# Shaping an antibody against a DUF2384 protein

How can an antibody grip a surface where acidic and basic side chains mingle with hydrophobic patches and exposed backbone? Charges need partners, nonpolar groups favor cover, and polar groups buried at an interface need hydrogen bonds to replace those they made with water. That is the problem posed by this largely helical site on a DUF2384 domain-containing protein from Nevskiales.

Target sequence: MMQLKDDSRPATISPVKFASALDYQLQDFAALAHVHRNTVRNNPNSPDLQRFMRDSVRVLQAAADLRGSVGDALFWFRNHPIRDFDRKTADLLVSEGKTDAVLGYLDSLEAGATG

Starting antibody Fv: VH: EVQLQESGPSLVKPSQTLSLTCSVTGDSRSILVWSWIRKFPGNKLEYMGYINSDGITYYHPSLKSRISITRDTSKNQYYLQLNSVTTEDTATYYCASAGRRVWGAGTTVTVSS VL: DIVLTQSPATLSVTPGDSVSLSCRASQSVIGLLHWYQQKSHESPRLLIKYADYLISGIPSRFSGSGSGTDFTLSINSVETEDFGMYFCQQNDELPYTFGGGTKLEIK

Co-folded model of the target and the binder:
Amino acid sequence: MMQLKDDSRPATISPVKFASALDYQLQDFAALAHVHRNTVRNNPNSPDLQRFMRDSVRVLQAAADLRGSVGDALFWFRNHPIRDFDRKTADLLVSEGKTDAVLGYLDSLEAGATG
Amino acid sequence: EVQLQESGPSLVKPSQTLSLTCSVTGDSRSILVWSWIRKFPGNKLEYMGYINSDGITYYHPSLKSRISITRDTSKNQYYLQLNSVTTEDTATYYCASAGRRVWGAGTTVTVSS
Amino acid sequence: DIVLTQSPATLSVTPGDSVSLSCRASQSVIGLLHWYQQKSHESPRLLIKYADYLISGIPSRFSGSGSGTDFTLSINSVETEDFGMYFCQQNDELPYTFGGGTKLEIK
Repeated sequence: MMQLKDDSRPATISPVKFASALDYQLQDFAALAHVHRNTVRNNPNSPDLQRFMRDSVRVLQAAADLRGSVGDALFWFRNHPIRDFDRKTADLLVSEGKTDAVLGYLDSLEAGATG
Repeated sequence: EVQLQESGPSLVKPSQTLSLTCSVTGDSRSILVWSWIRKFPGNKLEYMGYINSDGITYYHPSLKSRISITRDTSKNQYYLQLNSVTTEDTATYYCASAGRRVWGAGTTVTVSS
Repeated sequence: DIVLTQSPATLSVTPGDSVSLSCRASQSVIGLLHWYQQKSHESPRLLIKYADYLISGIPSRFSGSGSGTDFTLSINSVETEDFGMYFCQQNDELPYTFGGGTKLEIK
């Protein structure tokens, strides 16, 4: 996995490293995490911000496992419309609290399920 | 469904090369990374390495000098080669999808004179 | 390498008991920790991924929790088919590593 942990607080994820890895503009990232942009800079341990990033990392790792590339997973997470979810991207689905649905979708692809 | 099956010798002499094949059947088009994992006597598991769809490999540092993971995409087969084996390489060897959702049945390899 | 320490090594219970199995990581793996069951003569079976996501087809009596370094697999009302080995595994950093396992056995 890419190095996203906060160097000073290793149990948490750095918003700066996370946004840089996904190439987010600050306002878009804040909107996805349901926080004000000042929170991203001034309160990196915001529960909402950390929840969005932790859920995102779970989805990113699952996608990287399937695609064989962290870079491909990062691009997919932001940009790929998922047909089964009204062509929403994975980052939007995580923002909407649908992380388990995305993980289930990725699990079904790995298992080769047809139903 | 996707199914994996390991094949190869069950007995290998020390200093020889262990060669195993993982055969994949079913629709595996969404799975691009394949791994080898072994379980030693005493229930210790070791992640040995992987190969991705571009042919790029990763190997566990302790095995790096003697391991090779390769593939034949036309046969949908993945191969493990482990050179210069010792009795400490006695284990059950599994292939698995990199997400570890799909595992082969495993093949037990004993390294003995 | 990230060391995963599982405790207890062996857990003896009667069917119907509820149990908790511990996995402690030597450094934070955030939530990139997974749980497997392995019964005799079978390959490992993935139960839970990412600390708390239950794999489709796994009974709901299994659940996972934890983040950072401390993780728990819980089995509510153990059934006879649940006896076997349980392993945790992390994929936060290469090399990916497994815990030493917990054997769940009948009392």

All structures and binding changes here come from computer prediction, with nothing measured experimentally. The prefixes H: and L: mark the antibody's heavy and light chains, and residues without a prefix belong to the target. Numbering is sequential along each chain. Each step mutates the incumbent, the best design so far, and is compared with it.

## Step 1

Q: What does L:K49N + L:N91M do to the starting design?

A: Predicted binding is weaker, so the start remains the incumbent. Framework residue L:K49 forms a salt bridge with D107, while L:N91 in CDR-L3 rests on Q61 and hydrogen-bonds to D65. Asparagine lacks lysine's charge, and methionine cannot donate that hydrogen bond. Either loss could matter, but the variant cannot be placed reliably on the target.

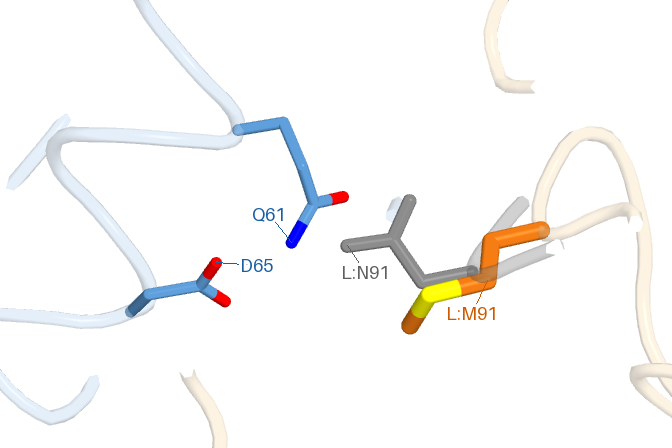
L:N91M near Q61 and D65, with the old side chain gray, the new one orange and target residues blue. Only one of the repeated predictions is pictured each time, with dashes for its possible hydrogen bonds; the text goes by what most predictions agree on, which may be fewer bonds.

## Step 2

Q: How does H:R100K + H:R101G, in CDR-H3, compare?

A: It ranks far worse and is dropped. H:R100 pairs with D65 and H:R101 with D107, and both backbones hydrogen-bond to E110. Lysine preserves a positive charge, whereas glycine removes the side chain and may loosen the loop. With no dependable binding geometry for the variant, the cause stays open.

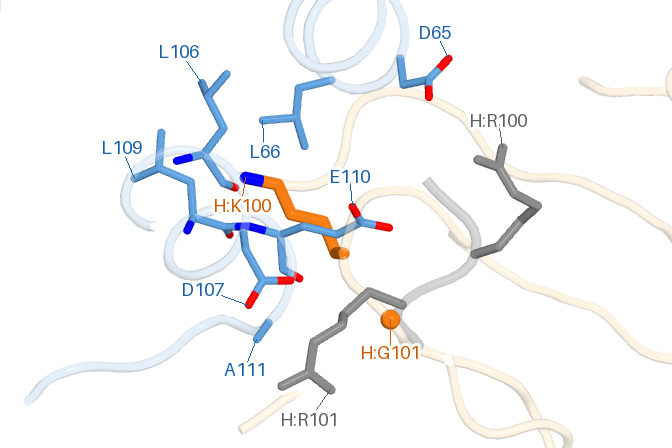
H:R100K + H:R101G laid onto the earlier design's pose, near D65, D107 and E110.

## Step 3

Q: What follows from H:S30H in CDR-H1?

A: Predicted affinity rises, and this variant becomes the incumbent. Serine touches L109 and hydrogen-bonds to its backbone. Histidine gives up the bond but still lies against L109. Its broader ring may cover the leucine better, though the contacts alone do not explain the gain.

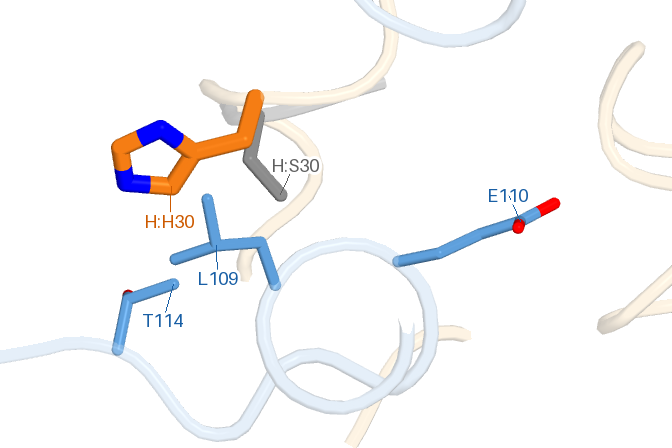
H:S30H near L109, E110 and T114.

## Step 4

Q: What happens with H:R101Y + L:D92K?

A: The result is a large predicted loss, with no trustworthy bound arrangement. The incumbent has salt bridges from H:R101 to D107 and from L:D92, in CDR-L3, to K5. Tyrosine removes the charge facing D107, and lysine would put a positive charge beside K5. Both plausibly hurt, and neither is carried forward.

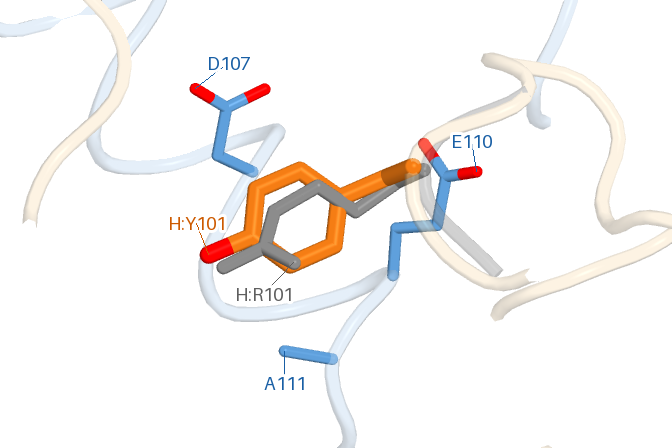
H:R101Y near D107, E110 and A111.

## Step 5

Q: How does H:H30L + L:E93F fare?

A: It ranks worse and is set aside. Leucine keeps histidine's contact with L109. In CDR-L3, L:E93 has no lasting partner in the incumbent, while phenylalanine reaches M2 and K5. Elsewhere, however, H:R100 loses its salt bridge to D65, L:Y50 its packing on A62 and L:N91 its contact with Q61. The added contact may come at the expense of the central fit.

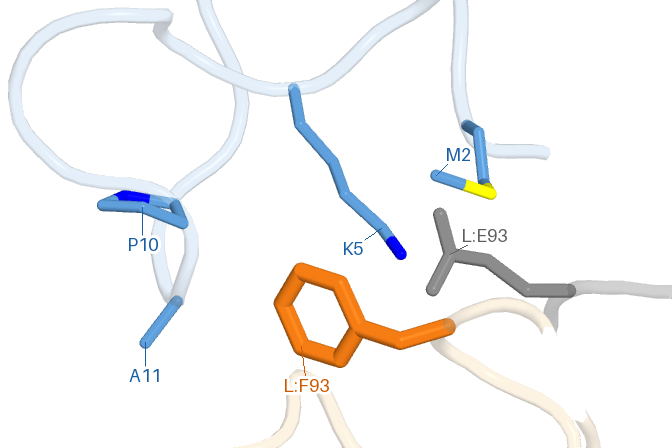
L:E93F near M2, K5, P10 and A11.

## Step 6

Q: What is the effect of H:S97K in CDR-H3?

A: Predicted affinity falls sharply, so serine stays. H:S97 sits against E110 and hydrogen-bonds to it. Lysine might seem a natural partner for glutamate, yet it bonds to the E110 backbone without forming a salt bridge. H:I31 also loses touch with E110, and H:A98 with D65. The position appears too tight for a long side chain.

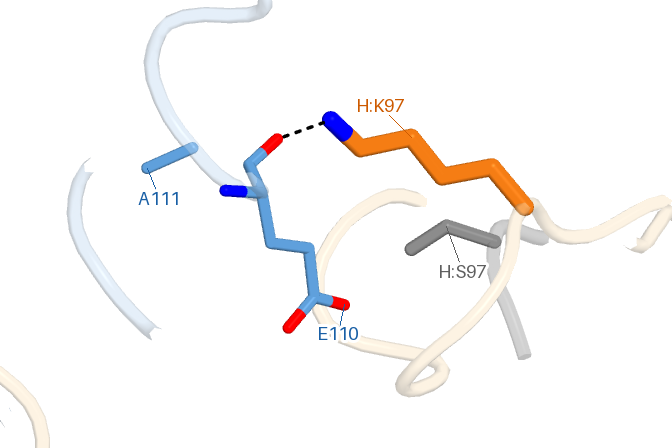
H:S97K near E110 and A111.

## Step 7

Q: What comes of H:S53E + L:I55R, in CDR-H2 and CDR-L2?

A: The pair is predicted to be harmful and is discarded. H:S53 only grazes R67, and glutamate finds no stable partner. L:I55 merely brushes D107, as does the arginine replacing it. Nearby opposite charges thus yield no salt bridge, although these faint contacts do not explain the decline.

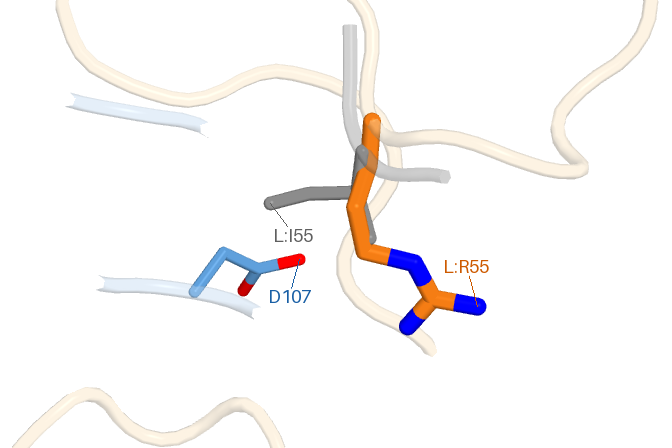
L:I55R near D107.

## Step 8

Q: Where does H:L32N + L:N91V rank?

A: It ranks better and takes over as the incumbent. In CDR-H1, asparagine retains leucine's backbone-to-backbone bond with L66 and its contact with R67, and adds a side-chain hydrogen bond to the L66 backbone. Valine only skims Q61, where L:N91 rested against it. The H:R100 salt bridge to D65 and the L:L32 contact with Q61 disappear. The added hydrogen bond is a plausible benefit, but neither mutation is tested alone.

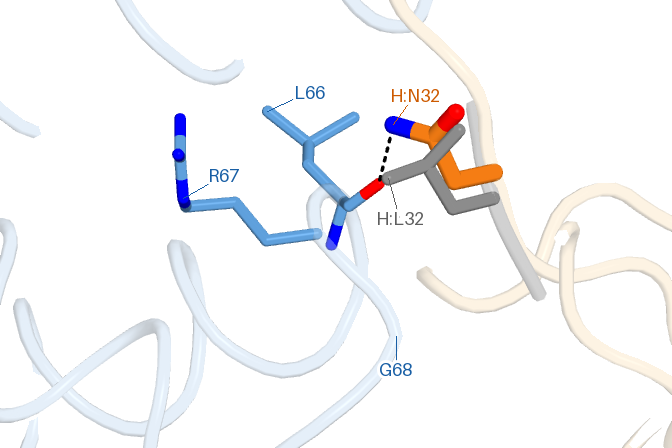
H:L32N near L66, R67 and G68.

## Step 9

Q: What does H:R100G + L:D92L bring?

A: Predicted binding is stronger, making this the new incumbent. H:R100 now holds the target only through a backbone hydrogen bond to E110, which glycine preserves. L:L92 trades aspartate's salt bridge with K5 for packing against M1, M2 and K5, a reasonable match for methionines and lysine's hydrocarbon stem. L:Q27 gains a hydrogen bond to K5, L:E93 meets M2, and L:L32 regains Q61. The credit belongs to the pair.

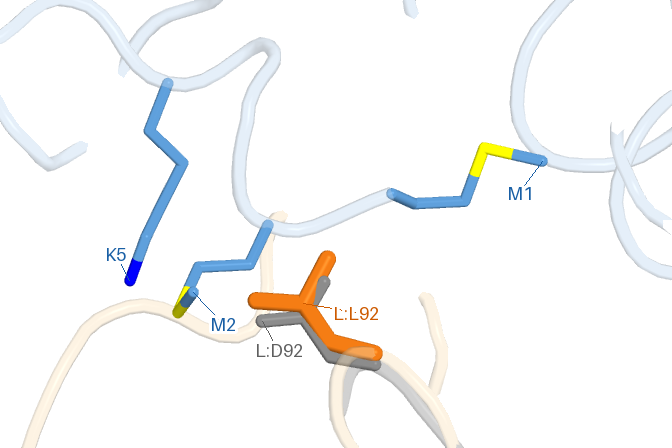
L:D92L near M1, M2 and K5.

## Step 10

Q: How does H:S97G + H:R101Y perform?

A: It ranks far worse and is not kept. Glycine gives up serine's hold on E110. Tyrosine still touches D107 and A111, but a hydrogen bond replaces the D107 salt bridge, and the E110 contacts vanish. H:H30 shifts from L109 toward E110 and G112, while H:I31 leaves E110 and H:V2 loses its backbone bond to A111. Together, the mutations seem to unsettle the network around E110.

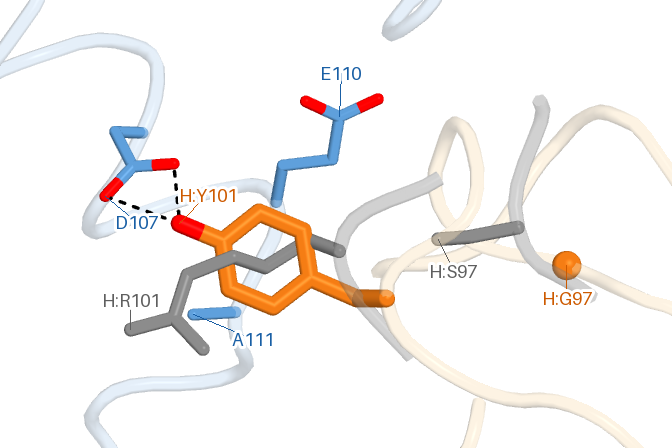
H:S97G + H:R101Y near D107, E110 and A111.

## Step 11

Q: What results from H:G99L + L:L32F, in CDR-H3 and CDR-L1?

A: Predicted binding is much weaker, and the incumbent stands. H:L99 keeps glycine's backbone bond to E110 but puts a nonpolar side chain against A62 and the acidic D65 and E110. L:F32 retains M1, V57 and Q61 while losing R58. L:K49 switches from E110 to D107, and H:R101 no longer packs against D107. Crowding or poorly compensated burial of the acids could be responsible.

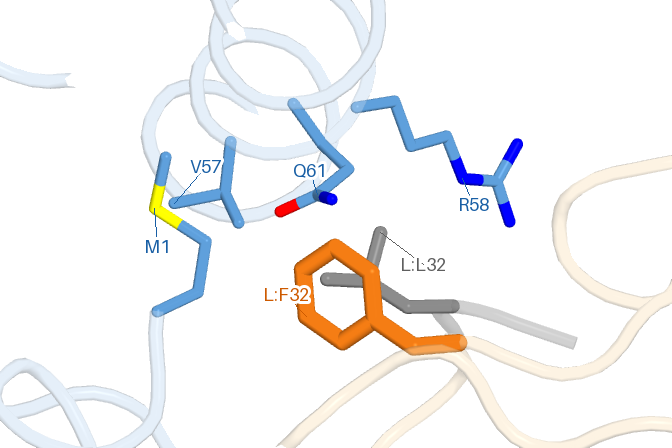
L:L32F near M1, V57, R58 and Q61.

## Step 12

Q: What about H:N32F + L:Y50D?

A: Predicted affinity falls, and both are rejected. Phenylalanine keeps the backbone pairing with L66 but cannot make asparagine's side-chain bond. In CDR-L2, L:Y50 spans R58, Q61, A62 and L103 and hydrogen-bonds to the A62 backbone. Aspartate contacts only R58, without a salt bridge, and L:K49 loses its pairing with E110. L:Y53 gains packing on G104, apparently too little to compensate.

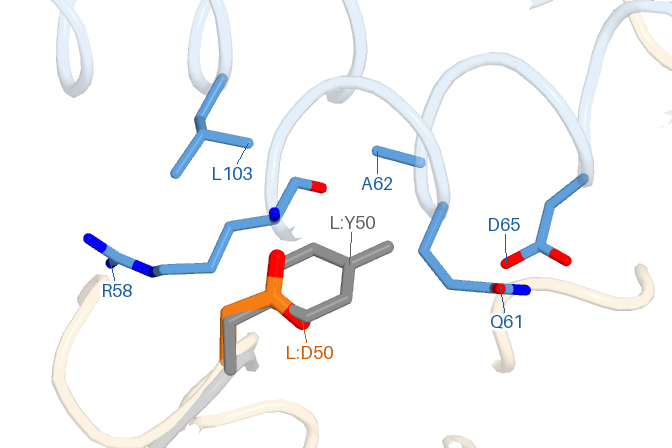
L:Y50D near R58, Q61, A62, D65 and L103.

## Step 13

Q: What does H:V33Y do in CDR-H1?

A: It gives a predicted loss, so valine remains. H:V33 lies against D65 and G68. Tyrosine keeps both and adds R67, while H:V2 gains packing on A111. The extra contacts do not account for the outcome, though a large ring may fit awkwardly so near the target's backbone.

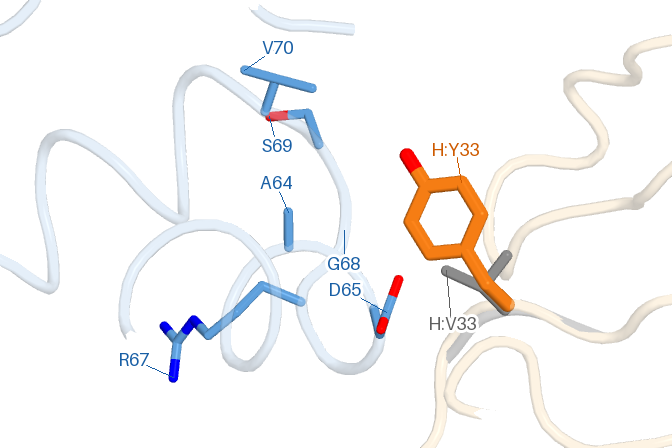
H:V33Y near D65, R67 and G68.

## Step 14

Q: How does L:I30V, in CDR-L1, turn out?

A: It is predicted to be harmless, but does not displace the incumbent. Isoleucine touches K5 and I13, while the shorter valine reaches only I13. This suggests that the packing against K5 is dispensable here.

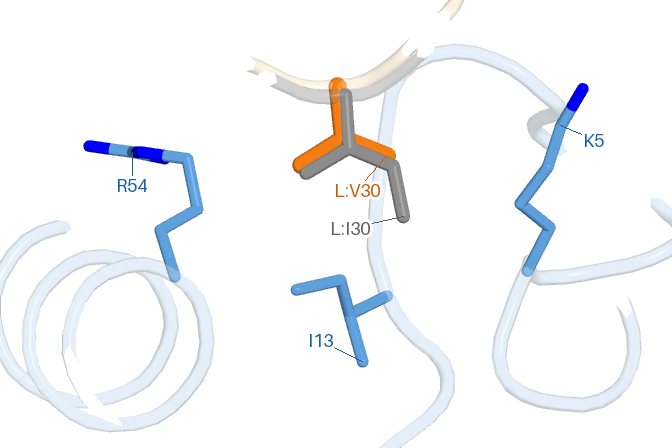
L:I30V near K5, I13 and R54.

## Step 15

Q: What is the outcome of L:S28I, also in CDR-L1?

A: It ranks about the same, and serine is retained. Isoleucine keeps the backbone bond to K5 and the A11 contact, exchanging serine's hydrogen bond to the P10 backbone for packing on K5 and P10. H:V2 gains packing on A111, but L:Q27 loses its bond to K5, and L:L32 leaves R58 and Q61. Gains and losses seem to cancel.

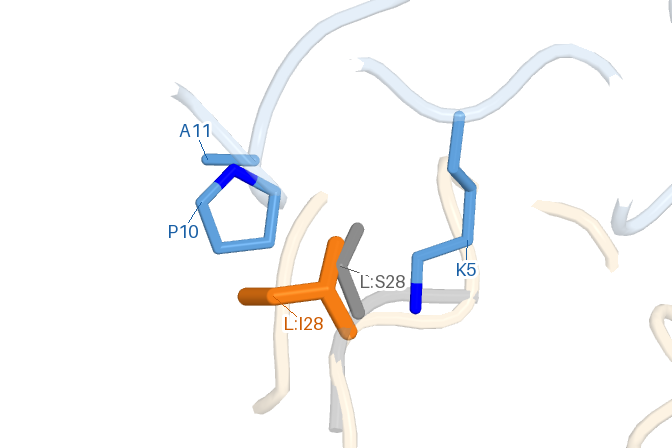
L:S28I near K5, P10 and A11.

## Step 16

Q: How does H:N32Y + H:G100Y compare?

A: Predicted affinity drops steeply, and the pair is discarded. The backbone bonds to L66 and E110 survive, but H:Y32 lacks asparagine's side-chain bond to L66, and H:Y100 adds no contact. L:Y96 also loses its hydrogen bond to Q61. The rings may strain the loops, though their separate effects are unknown.

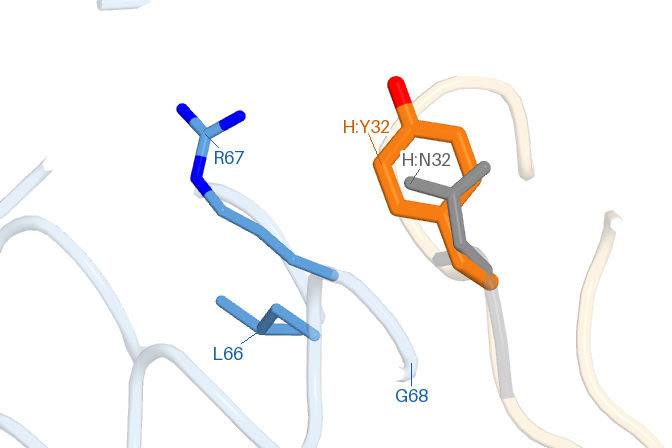
H:N32Y near L66, R67 and G68.

## Step 17

Q: What happens with L:I55T?

A: Predicted binding is essentially unchanged, so the incumbent stays. Threonine, like isoleucine, hardly reaches D107. L:K49 gains a salt bridge to D107 and H:V2 packs against A111, without evident benefit. This peripheral position seems to tolerate a similarly shaped polar residue.

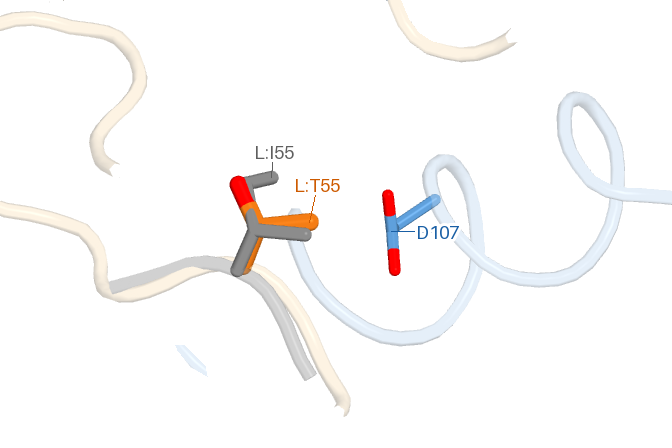
L:I55T near D107.

## Step 18

Q: What follows from L:I30D?

A: It ranks worse and is not adopted. Aspartate forms a salt bridge with K5 but abandons I13. L:Q27 and L:S28 lose their hydrogen bonds to K5, and L:L32 loses M1. Since valine keeps I13 at no predicted cost, nonpolar contact here probably matters more than pairing charges.

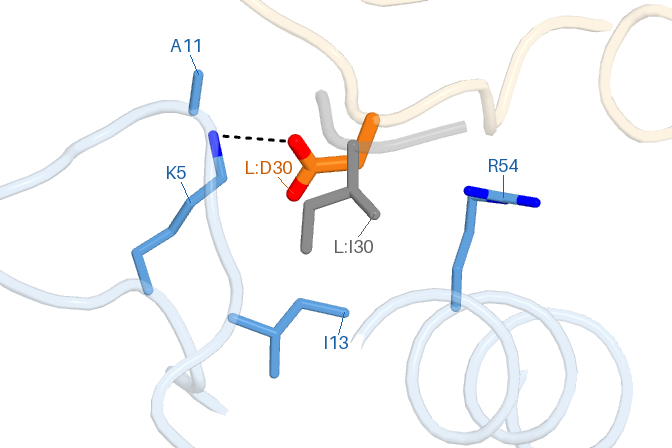
L:I30D near K5, A11, I13 and R54.

## The resulting design

The best design comes from step 9 and carries H:S30H + H:L32N + H:R100G + L:N91V + L:D92L. It ranks far better than the start, and its interface is predicted with confidence.

Final sequence: VH: EVQLQESGPSLVKPSQTLSLTCSVTGDSRHINVWSWIRKFPGNKLEYMGYINSDGITYYHPSLKSRISITRDTSKNQYYLQLNSVTTEDTATYYCASAGGRVWGAGTTVTVSS VL: DIVLTQSPATLSVTPGDSVSLSCRASQSVIGLLHWYQQKSHESPRLLIKYADYLISGIPSRFSGSGSGTDFTLSINSVETEDFGMYFCQQVLELPYTFGGGTKLEIK

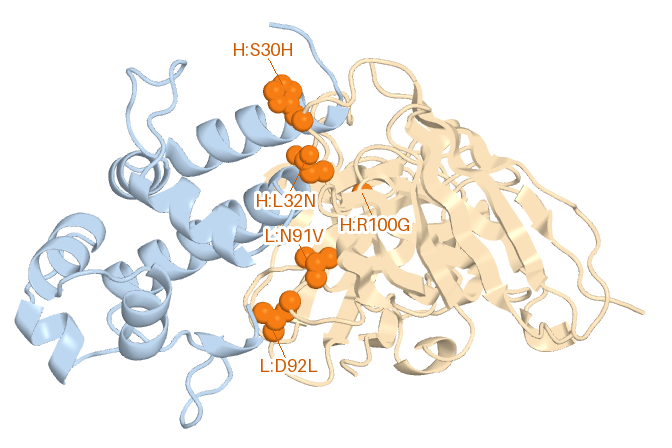
The whole final complex, with the target pale blue, the binder pale orange and side chains that differ from the start as orange spheres.

## What this target wants

Around D107 and E110, the predictions favor a compact CDR-H3. H:S97 supplies a small hydrogen-bonding side chain, H:G99 and H:G100 bond through their backbones, and H:R101 pairs with D107. Every variant replacing H:R101 ranks far worse, although each carries another mutation too.

In CDR-H1, they favor histidine at H:30 against L109 and valine over tyrosine at H:33. Asparagine at H:32, bonding to the L66 backbone, is supported only by paired mutations.

On the light chain, the favored design spreads the aromatic L:Y50 across R58, Q61, A62 and L103, pairs L:D52 with R58, and rests L:Y53 on D100 and L103. Aliphatic side chains at L:30, L:32 and L:92 cover I13, V57, M1 and M2. L:28 and L:55 allow some variation.

The predictions argue against bulk near E110 and the L66 to G68 stretch, against like charges facing each other, and against adding a charge merely because an opposite one is close. They favor side chains that fit while leaving neighboring contacts intact.